# Side-chain swaps in a minibinder against a bacterial DUF4037 domain-containing protein

Target sequence: MKNFRLLTGNLPSYDKQILKALNRGDLVSVNHRISAFIESYFDIIFAVNELTHPGEKRMIDYAKEHAKFLPKDFEENMNELLSSIGSNINDVENNLKTIIKNLEDII

Starting binder sequence: SIERAYKVLKYFLKRDDEFIKENIAYIVFQVLKKRNLPRYFEVLKDEYKDDEIFTELIEEFIEEIEEEDN

Backbone model:
Amino acid sequence: MKNFRLLTGNLPSYDKQILKALNRGDLVSVNHRISAFIESYFDIIFAVNELTHPGEKRMIDYAKEHAKFLPKDFEENMNELLSSIGSNINDVENNLKTIIKNLEDII
Amino acid sequence: SIERAYKVLKYFLKRDDEFIKENIAYIVFQVLKKRNLPRYFEVLKDEYKDDEIFTELIEEFIEEIEEEDN
């Protein structure tokens, strides 16, 4: 039996999904997927720290004040990701890889 | 730790956005893969078998791993 999953990309990583949107020039999709990634990122941080999610406002400040386990360079990583969206496709991909690695280290 | 992975998966159950859920699951699966803990994939499949999104994601991730092992 042949595996058709590779031909369709049924389980792409989030960085691959963002790269696909960037390659087709779909900046609305890029923003949507990056926003979803950021929500997932903070969900994971708050879960690891057993914190109640404060809602979407001031998440960086809340995490800085209350979280014991933060990804390396977490605030800088978020700022760099957000600033790179309109400027350089390679920066977006490299930023995501670094952010994910640092996030994995606290799980 | 597997304990932290399970804590993160509780957030998976709380979300209703498919992209958010996919991101959470993928990150947990990668952590388990990189730490040589793939035996937990069968445990997780059984524990979350009633969640259709989770089941689809973990089965596709397992197939990806099997295709990368040469």
């Amino acid at each position: 039996m042949k595996n058709f999953r590779l031909l369709t990309g049924n389980l792409p990583s989030y960085d691959k999904q963002i790269l696909k949107a960037l390659n087709r020039g779909d900046l609305v999709s890029v923003n949507h997927r990056i926003s979803a990634f950021i929500e997932s990122y903070f969900d994971i941080i708050f879960a690891v720290n057993e914190l109640t999610h404060p809602g979407e406002k001031r998440m960086i400040d809340y995490a800085k004040e209350h979280a014991k386990f933060l990804p390396k360079d977490f605030e800088e990583n978020m700022n760099e990701l957000l600033s790179s969206i309109g400027s350089n496709i390679n920066d977006v991909e490299n930023n995501l890889k670094t952010i994910i690695k640092n996030l994995e280290d606290i799980i | 730790s597997i304990e932290r992975a399970y804590k993160v998966l509780k957030y998976f159950l709380k979300r209703d956005d498919e992209f958010i859920k996919e991101n959470i699951a993928y990150i947990v699966f990668q952590v388990l893969k990189k730490r040589n803990l793939p035996r937990y994939f069968e445990v997780l499949k059984d524990e979350y078998k009633d969640d259709e999104i989770f089941t689809e994601l973990i089965e596709e991730f397992i197939e990806e791993i099997e295709e990368e092992d040469n």

The site on the DUF4037 protein was largely helical. The 70-residue binder initially covered a stretch from target His32 to Leu51, the C-terminal residues up to Ile107, and a patch around Leu11 and Tyr14, mainly using its first two helices.

All structures and outcomes here were computed, and none was tested experimentally. Each trial applied one or more swaps to the reference, the best design up to that point, and swaps were carried forward only where stated.

## Trial 1: p.Val31Tyr

Computed binding went down sharply with this swap. Val31, in binder helix 2, had rested against target Glu104 and Ile107, and the variant could not be placed reliably. The aromatic ring was probably too large for that space.

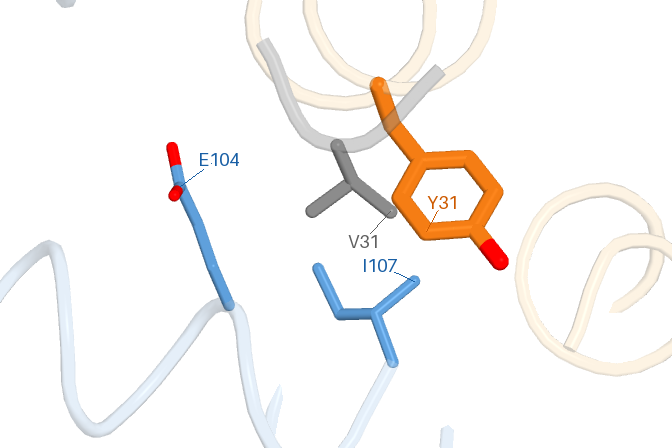
The p.Val31Tyr swap near target Glu104 and Ile107, with the old side chain gray, the new one orange and target residues blue. In every panel, a dashed line is a polar contact in that particular model; the text goes by what most predictions agree on, which may be fewer bonds.

## Trial 2: p.Leu57Phe/p.Phe61Ser/p.Glu64Trp

These helix 4 swaps brought a steep fall in computed binding and left the binder's position uncertain. Binder Leu57 and Glu64 had only grazed target Leu11 and Lys16, respectively, and Phe61 had no lasting target contact. Such sparse contacts did not explain the loss, although removing Phe61 may have disturbed the binder's own packing.

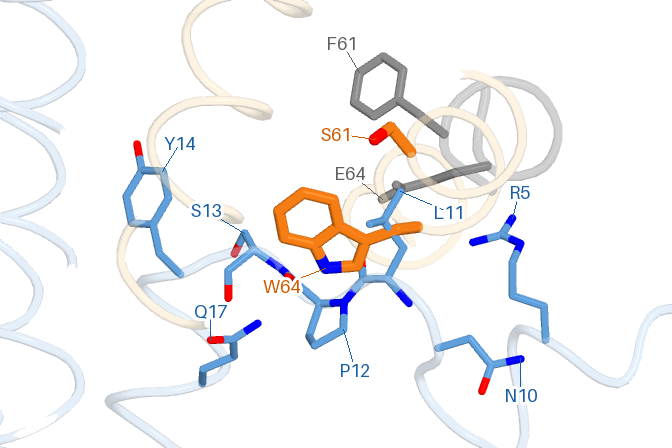
The p.Glu64Trp and p.Phe61Ser swaps near target Leu11, Pro12 and Tyr14.

## Trial 3: p.Tyr11Lys/p.Ile27Tyr/p.Glu60Asn

Computed binding went far down, and no dependable complex emerged. Binder Tyr11 had lain against target Asp43 and Ala47, Glu60 against target Leu11, and Ile27 among target Tyr14, Ile44 and Leu103. Crowding that hydrophobic cluster with tyrosine was a plausible cause, but the swaps were not separated.

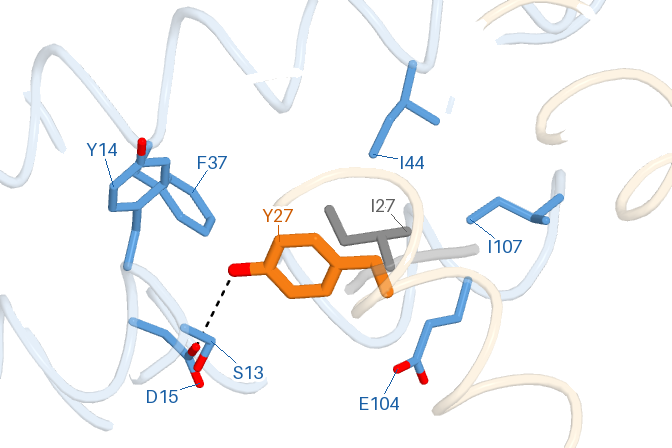
The p.Ile27Tyr swap near target Tyr14, Phe37 and Ile44.

## Trial 4: p.Lys34Ala/p.Glu67Ala

The two alanines lowered computed binding greatly. Binder Lys34 had formed a salt bridge with target Glu104, whereas Glu67 merely brushed target Leu6. The variant had no trustworthy placement, and the missing charge pair seemed the likelier reason.

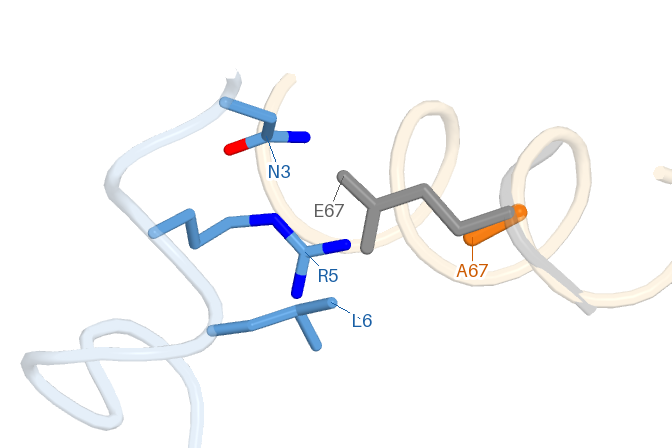
The p.Glu67Ala swap near target Asn3, Arg5 and Leu6.

## Trial 5: p.Arg35Val/p.Glu67Asn

A large drop in computed binding followed, with no clear bound arrangement. Binder Arg35 had hydrogen-bonded to the backbone of target Glu104 and Ile107, which a short, nonpolar valine side chain cannot do. Binder Glu67 was peripheral, though its replacement may also have contributed.

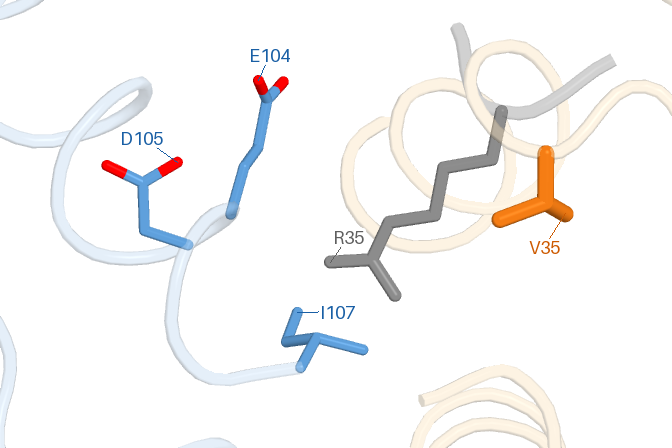
The p.Arg35Val swap near target Glu104, Asp105 and Ile107.

## Trial 6: p.Ile20Glu/p.Glu22Met/p.Glu60His

This combination sent computed binding steeply down and gave no reliable complex. Binder Ile20 had sat against target Ala36, Glu39 and Ser40, so a glutamate there risked both burial and repulsion from Glu39. Binder Glu22 had only skimmed target Leu11 and Gln17, while Glu60 had leaned on that same leucine.

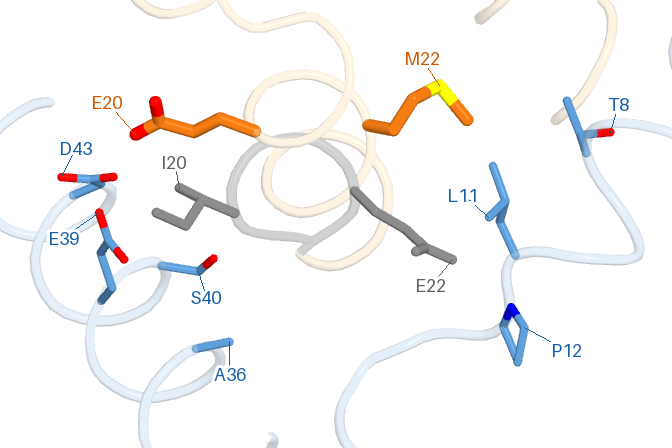
The p.Ile20Glu and p.Glu22Met swaps near target Leu11, Ala36, Glu39 and Ser40.

## Trial 7: p.Arg4Phe/p.Arg35Lys

Computed binding fell heavily, and the binder could not be positioned with confidence. Both binder arginines had hydrogen-bonded to the target's C-terminal backbone, and Arg4 also lay across target Val48, Phe69 and Ile107. Phenylalanine offers no side-chain donor, and lysine, although positive, may have lacked the required reach or geometry.

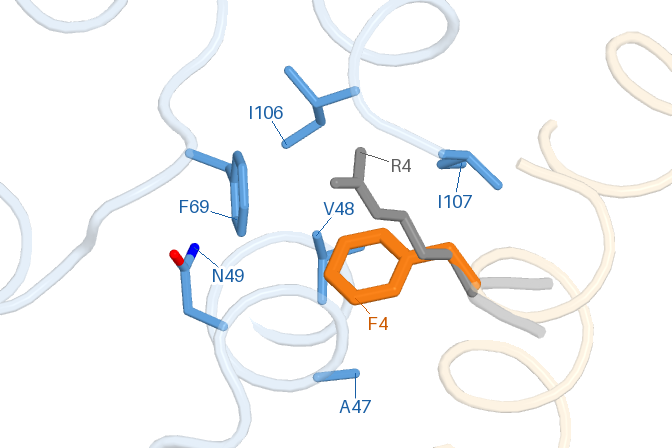
The p.Arg4Phe swap near target Val48, Phe69, Ile106 and Ile107.

## Trial 8: p.Tyr11Arg

Computed binding went up, and this variant became the reference. In binder helix 1, Arg11 kept tyrosine's contact with target Ala47 and its hydrogen bond to the Leu51 backbone, but no longer packed against Asp43. Binder Asn23 gained a hydrogen bond to target Ser40. A long, positive side chain probably suited the acidic surroundings, although no salt bridge appeared here at this stage.

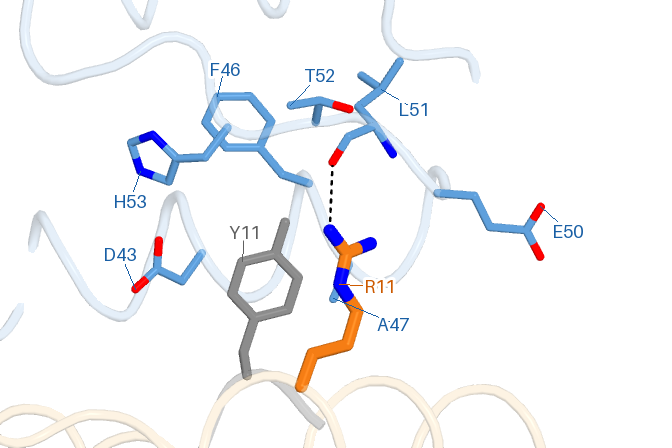
The p.Tyr11Arg swap near target Asp43, Ala47 and Leu51.

## Trial 9: p.Arg4Tyr/p.Ile20Asn

With this pair, computed binding went far down and the placement became unreliable. Tyrosine may have been unable to reproduce binder Arg4's hydrogen bond to the target Ile106 backbone. Asparagine also put a polar group where binder Ile20 had covered target Ala36. Either swap could have been responsible.

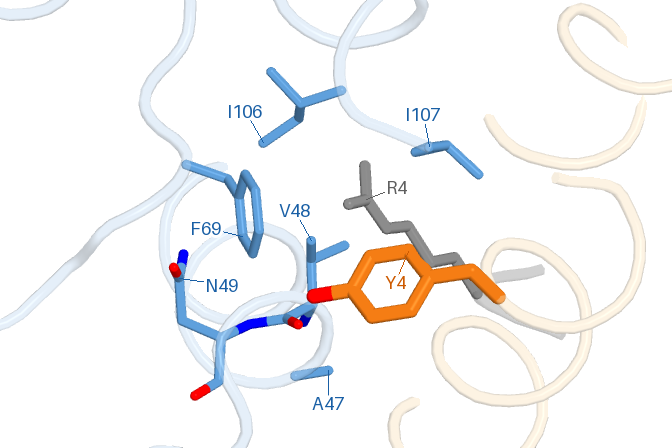
The p.Arg4Tyr swap near target Val48, Phe69, Ile106 and Ile107.

## Trial 10: p.Ser1Met/p.Arg4Lys/p.Asn23Glu

These swaps produced a large fall in computed binding. Binder Met1 lost serine's backbone hydrogen bond with target Ile107. Lys4 preserved arginine's packing but not its bond to target Ile106, and Glu23 gave up asparagine's contact with target Phe37 and hydrogen bond to Ser40. Binder Ile20 and Ile24 also lost interactions with Ser40, suggesting that the middle of the interface had loosened along with its edge.

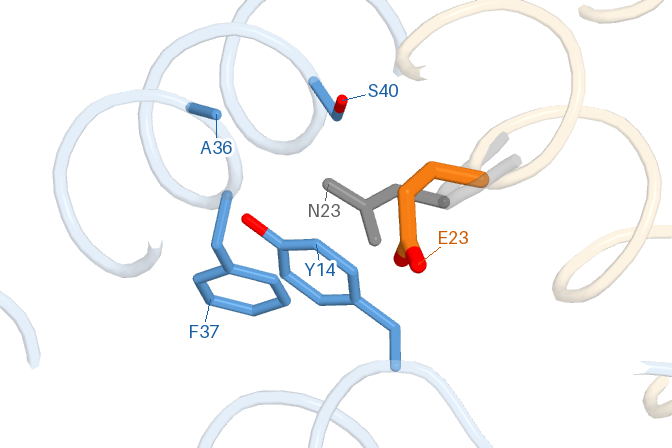
The p.Asn23Glu swap near target Tyr14, Phe37 and Ser40.

## Trial 11: p.Ser1Thr/p.Phe19Tyr

Computed binding went down despite the conservative chemistry. Binder Thr1 retained the backbone bond with target Ile107. Tyr19 stayed against target His32 and Arg33, as phenylalanine had, and added a hydrogen bond to Arg33. The contacts did not account for the decline.

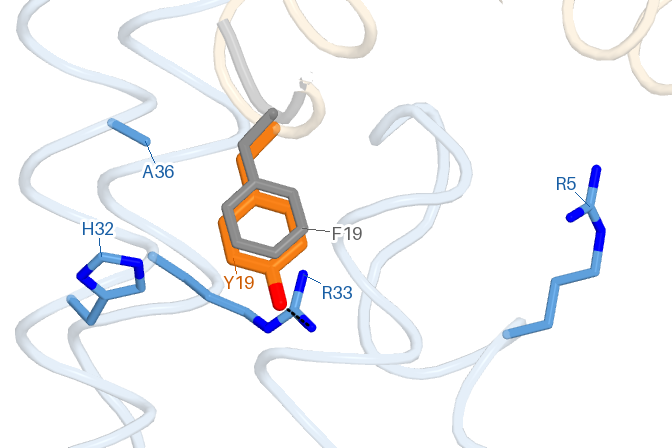
The p.Phe19Tyr swap near target His32, Arg33 and Ala36.

## Trial 12: p.Arg4Met/p.Ile53Ser

The result was much lower computed binding, without a credible bound position. Methionine could mimic the hydrocarbon stem of binder Arg4, but not its hydrogen bond to target Ile106. Binder Ile53 had no persistent target contact, so serine there may have affected the fold instead.

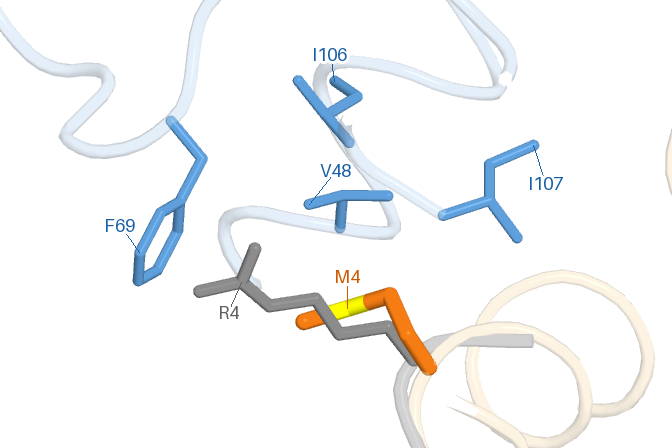
The p.Arg4Met swap near target Val48, Phe69, Ile106 and Ile107.

## Trial 13: p.Lys7Leu/p.Arg15Lys/p.Phe19Glu

Computed binding rose, and all three swaps entered the reference. Binder Leu7 still touched target Glu50 but lost lysine's salt bridge. Lys15, in the loop after helix 1, kept arginine's bridges to target Glu39 and Asp43. Glu19 traded phenylalanine's packing on target His32 for Ala36 and formed a salt bridge with Arg33. That charge match may have helped, but it was not tested alone.

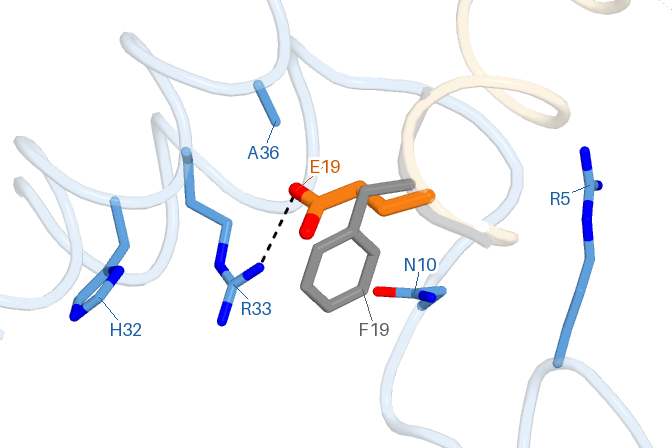
The p.Phe19Glu swap near target His32, Arg33 and Ala36.

## Trial 14: p.Glu3Arg/p.Gln30Arg/p.Glu64Ile

Computed binding stayed about level, so the reference stood. The original residues had made little or no target contact. Binder Arg3 now paired with target Glu50, Arg30 paired with target Glu104, and Ile64 met target Phe4. Binder Glu22 and Phe61 also reached target Leu6 and Leu7, respectively, yet these additions brought no net gain.

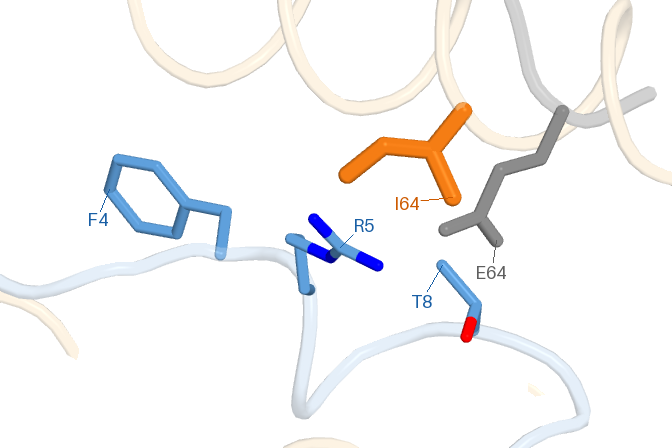
The p.Glu64Ile swap near target Phe4, Arg5 and Thr8.

## Trial 15: p.Glu3Arg/p.Val31Ala/p.Lys33Leu

This set took computed binding down. Binder Arg3 again bridged to target Glu50, Ala31 kept valine's partners, and position 33 remained off the interface. The binder shifted, however: its Phe12 reached target Asp43 and Ile44, while Lys15 lost its bridge to target Glu39 and Glu19 left target Ala36. The smaller residue at 31 may have altered how helix 2 was seated.

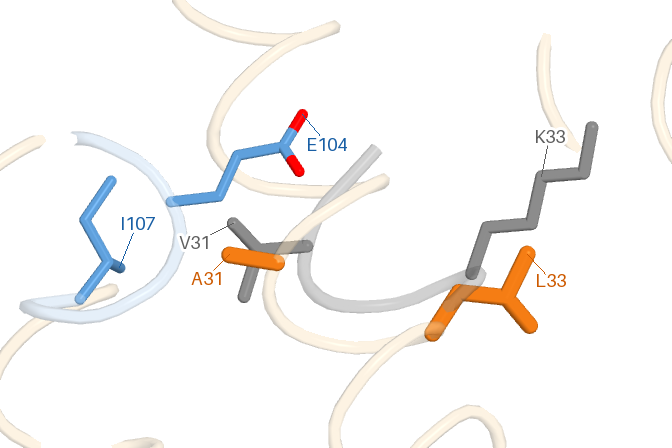
The p.Val31Ala and p.Lys33Leu swaps, shown with target Glu104 and Ile107.

## Trial 16: p.Glu3Arg/p.Glu64Ile

Computed binding went up with this pair, which was carried forward. Neither glutamate had held a steady target contact. Binder Arg3 formed a salt bridge with target Glu50, and Ile64 supplied a hydrophobic partner for target Leu11. Binder Phe12 and Leu13 also engaged target Leu7 and Leu6, and Glu19 hydrogen-bonded to target His32. Trial 14 differed only by p.Gln30Arg, suggesting that this extra swap had cancelled the benefit.

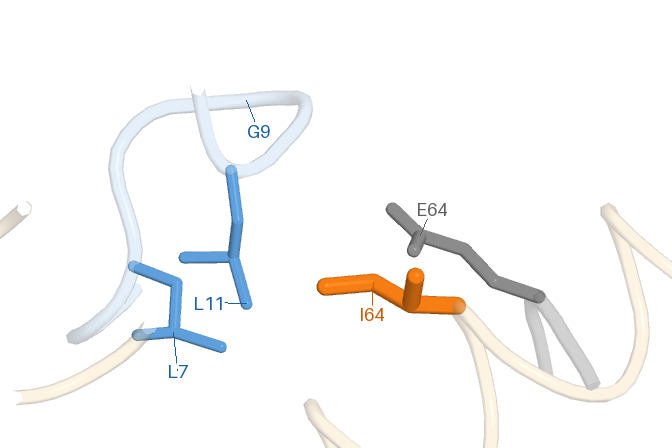
The p.Glu64Ile swap near target Leu7, Gly9 and Leu11.

## Trial 17: p.Gln30Arg/p.Ile58Ala

A decline in computed binding followed these swaps. Unlike glutamine, binder Arg30 made a salt bridge with target Glu104, while position 58 stayed clear of the target. Contacts changed elsewhere: binder Leu57 gained target Phe4, but Arg11 left target Phe46 and Leu13 left target Leu6. Arg30 may have competed with binder Lys34 for Glu104, or Ala58 may have weakened the helical bundle.

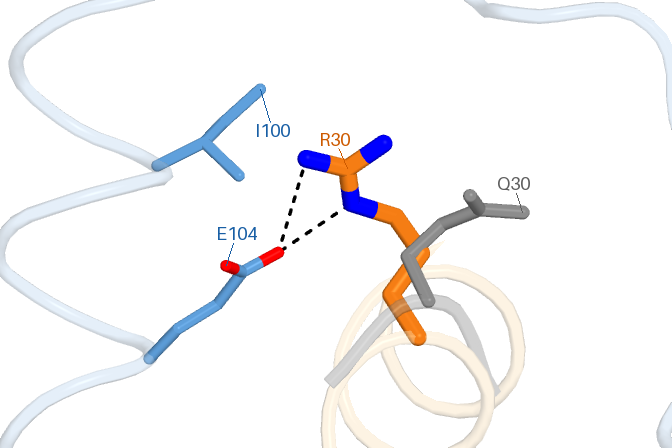
The p.Gln30Arg swap near target Ile100 and Glu104.

## Trial 18: p.Val31Ala/p.Lys33Leu/p.Ile58Ala

Here computed binding went down. Binder Ala31 still touched target Glu104 and Ile107, and positions 33 and 58 made no steady target contact before or after. Despite some gains along helix 2, binder Arg11 lost the salt bridge it had by then formed with target Asp43, and Phe12 and Leu13 lost target Leu7 and Leu6. The effect therefore appeared indirect.

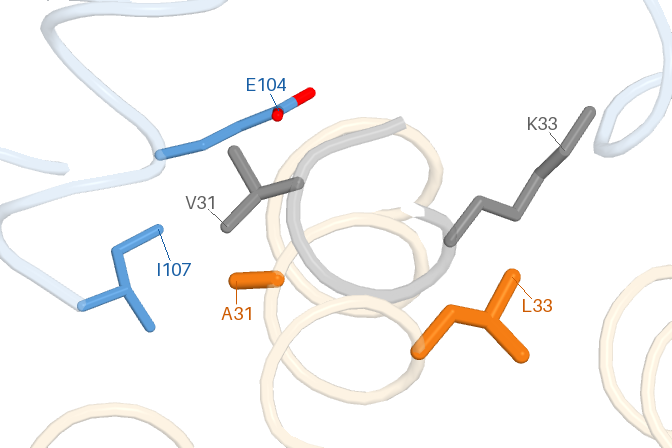
The p.Val31Ala and p.Lys33Leu swaps, shown with target Glu104 and Ile107.

## Trial 19: p.Arg11Tyr/p.Tyr26Asp/p.Ile65Ala

Computed binding dropped steeply, and the binder moved on the target. Its Tyr11 hydrogen-bonded to target Asp43 but lost arginine's salt bridge there and its bond to the Leu51 backbone. Binder Tyr26 had covered target Leu11, Ser13 and Tyr14, whereas the short, charged Asp26 scarcely reached Tyr14. Position 65 remained away from the target. Reversing the gain of trial 8 and removing the ring at 26 probably both contributed.

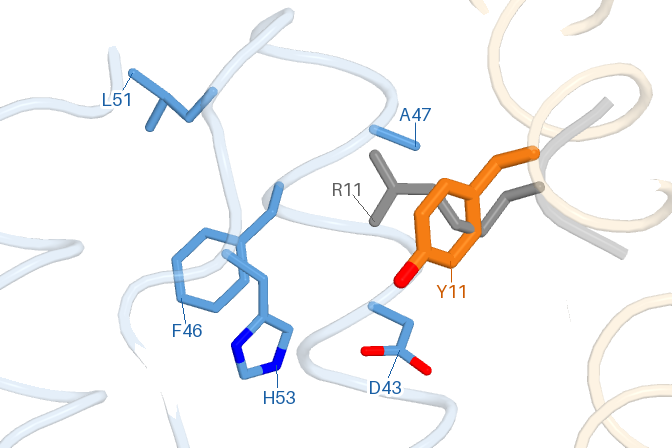
The p.Arg11Tyr swap near target Asp43, Phe46, Ala47 and Leu51.

## The final design and the target's preferences

The best design came from trial 16 and carried p.Glu3Arg/p.Lys7Leu/p.Tyr11Arg/p.Arg15Lys/p.Phe19Glu/p.Glu64Ile. Its computed binding was far above that of the starting binder, and its interface was predicted with confidence.

Final binder sequence: SIRRAYLVLKRFLKKDDEEIKENIAYIVFQVLKKRNLPRYFEVLKDEYKDDEIFTELIEEFIEIIEEEDN

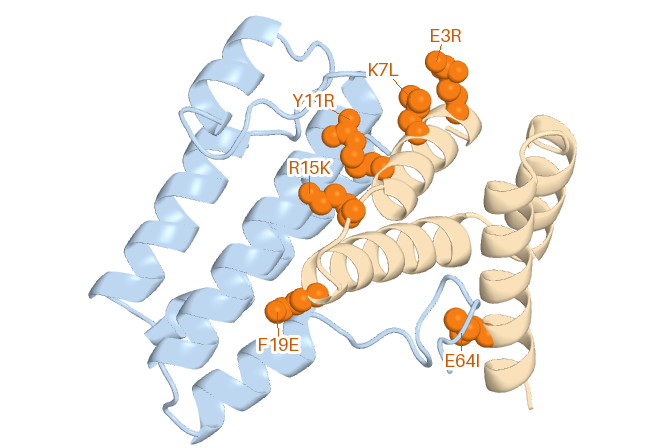
The final complex, with the target pale blue, the binder pale orange and side chains that differ from the start as orange spheres.

The predictions favored a hydrophobic center, with binder Ile20, Ile24 and Ile27 against the target's Ala36 to Ile44 stretch, Tyr26 over target Tyr14, and a compact valine at 31. Binder Phe12, Leu13, Leu57, Phe61 and Ile64 extended this surface to target Leu6, Leu7 and Leu11.

Around that center, they favored matched charges: binder Arg3 for target Glu50, Arg11 and Lys15 for Asp43 and Glu39, Glu19 for Arg33, and Lys34 for Glu104. Binder Arg4 and Arg35 held the target's C-terminal backbone, and every variant replacing either fared much worse, although always alongside other swaps.

The predictions argued most directly against a bulky ring at binder position 31 and an added arginine at 30. Combined swaps also cautioned against polar residues at 20, aspartate at 26, tyrosine at 27 and trimming hydrophobic residues away from the interface. An extra salt bridge or hydrogen bond did not by itself ensure higher computed binding.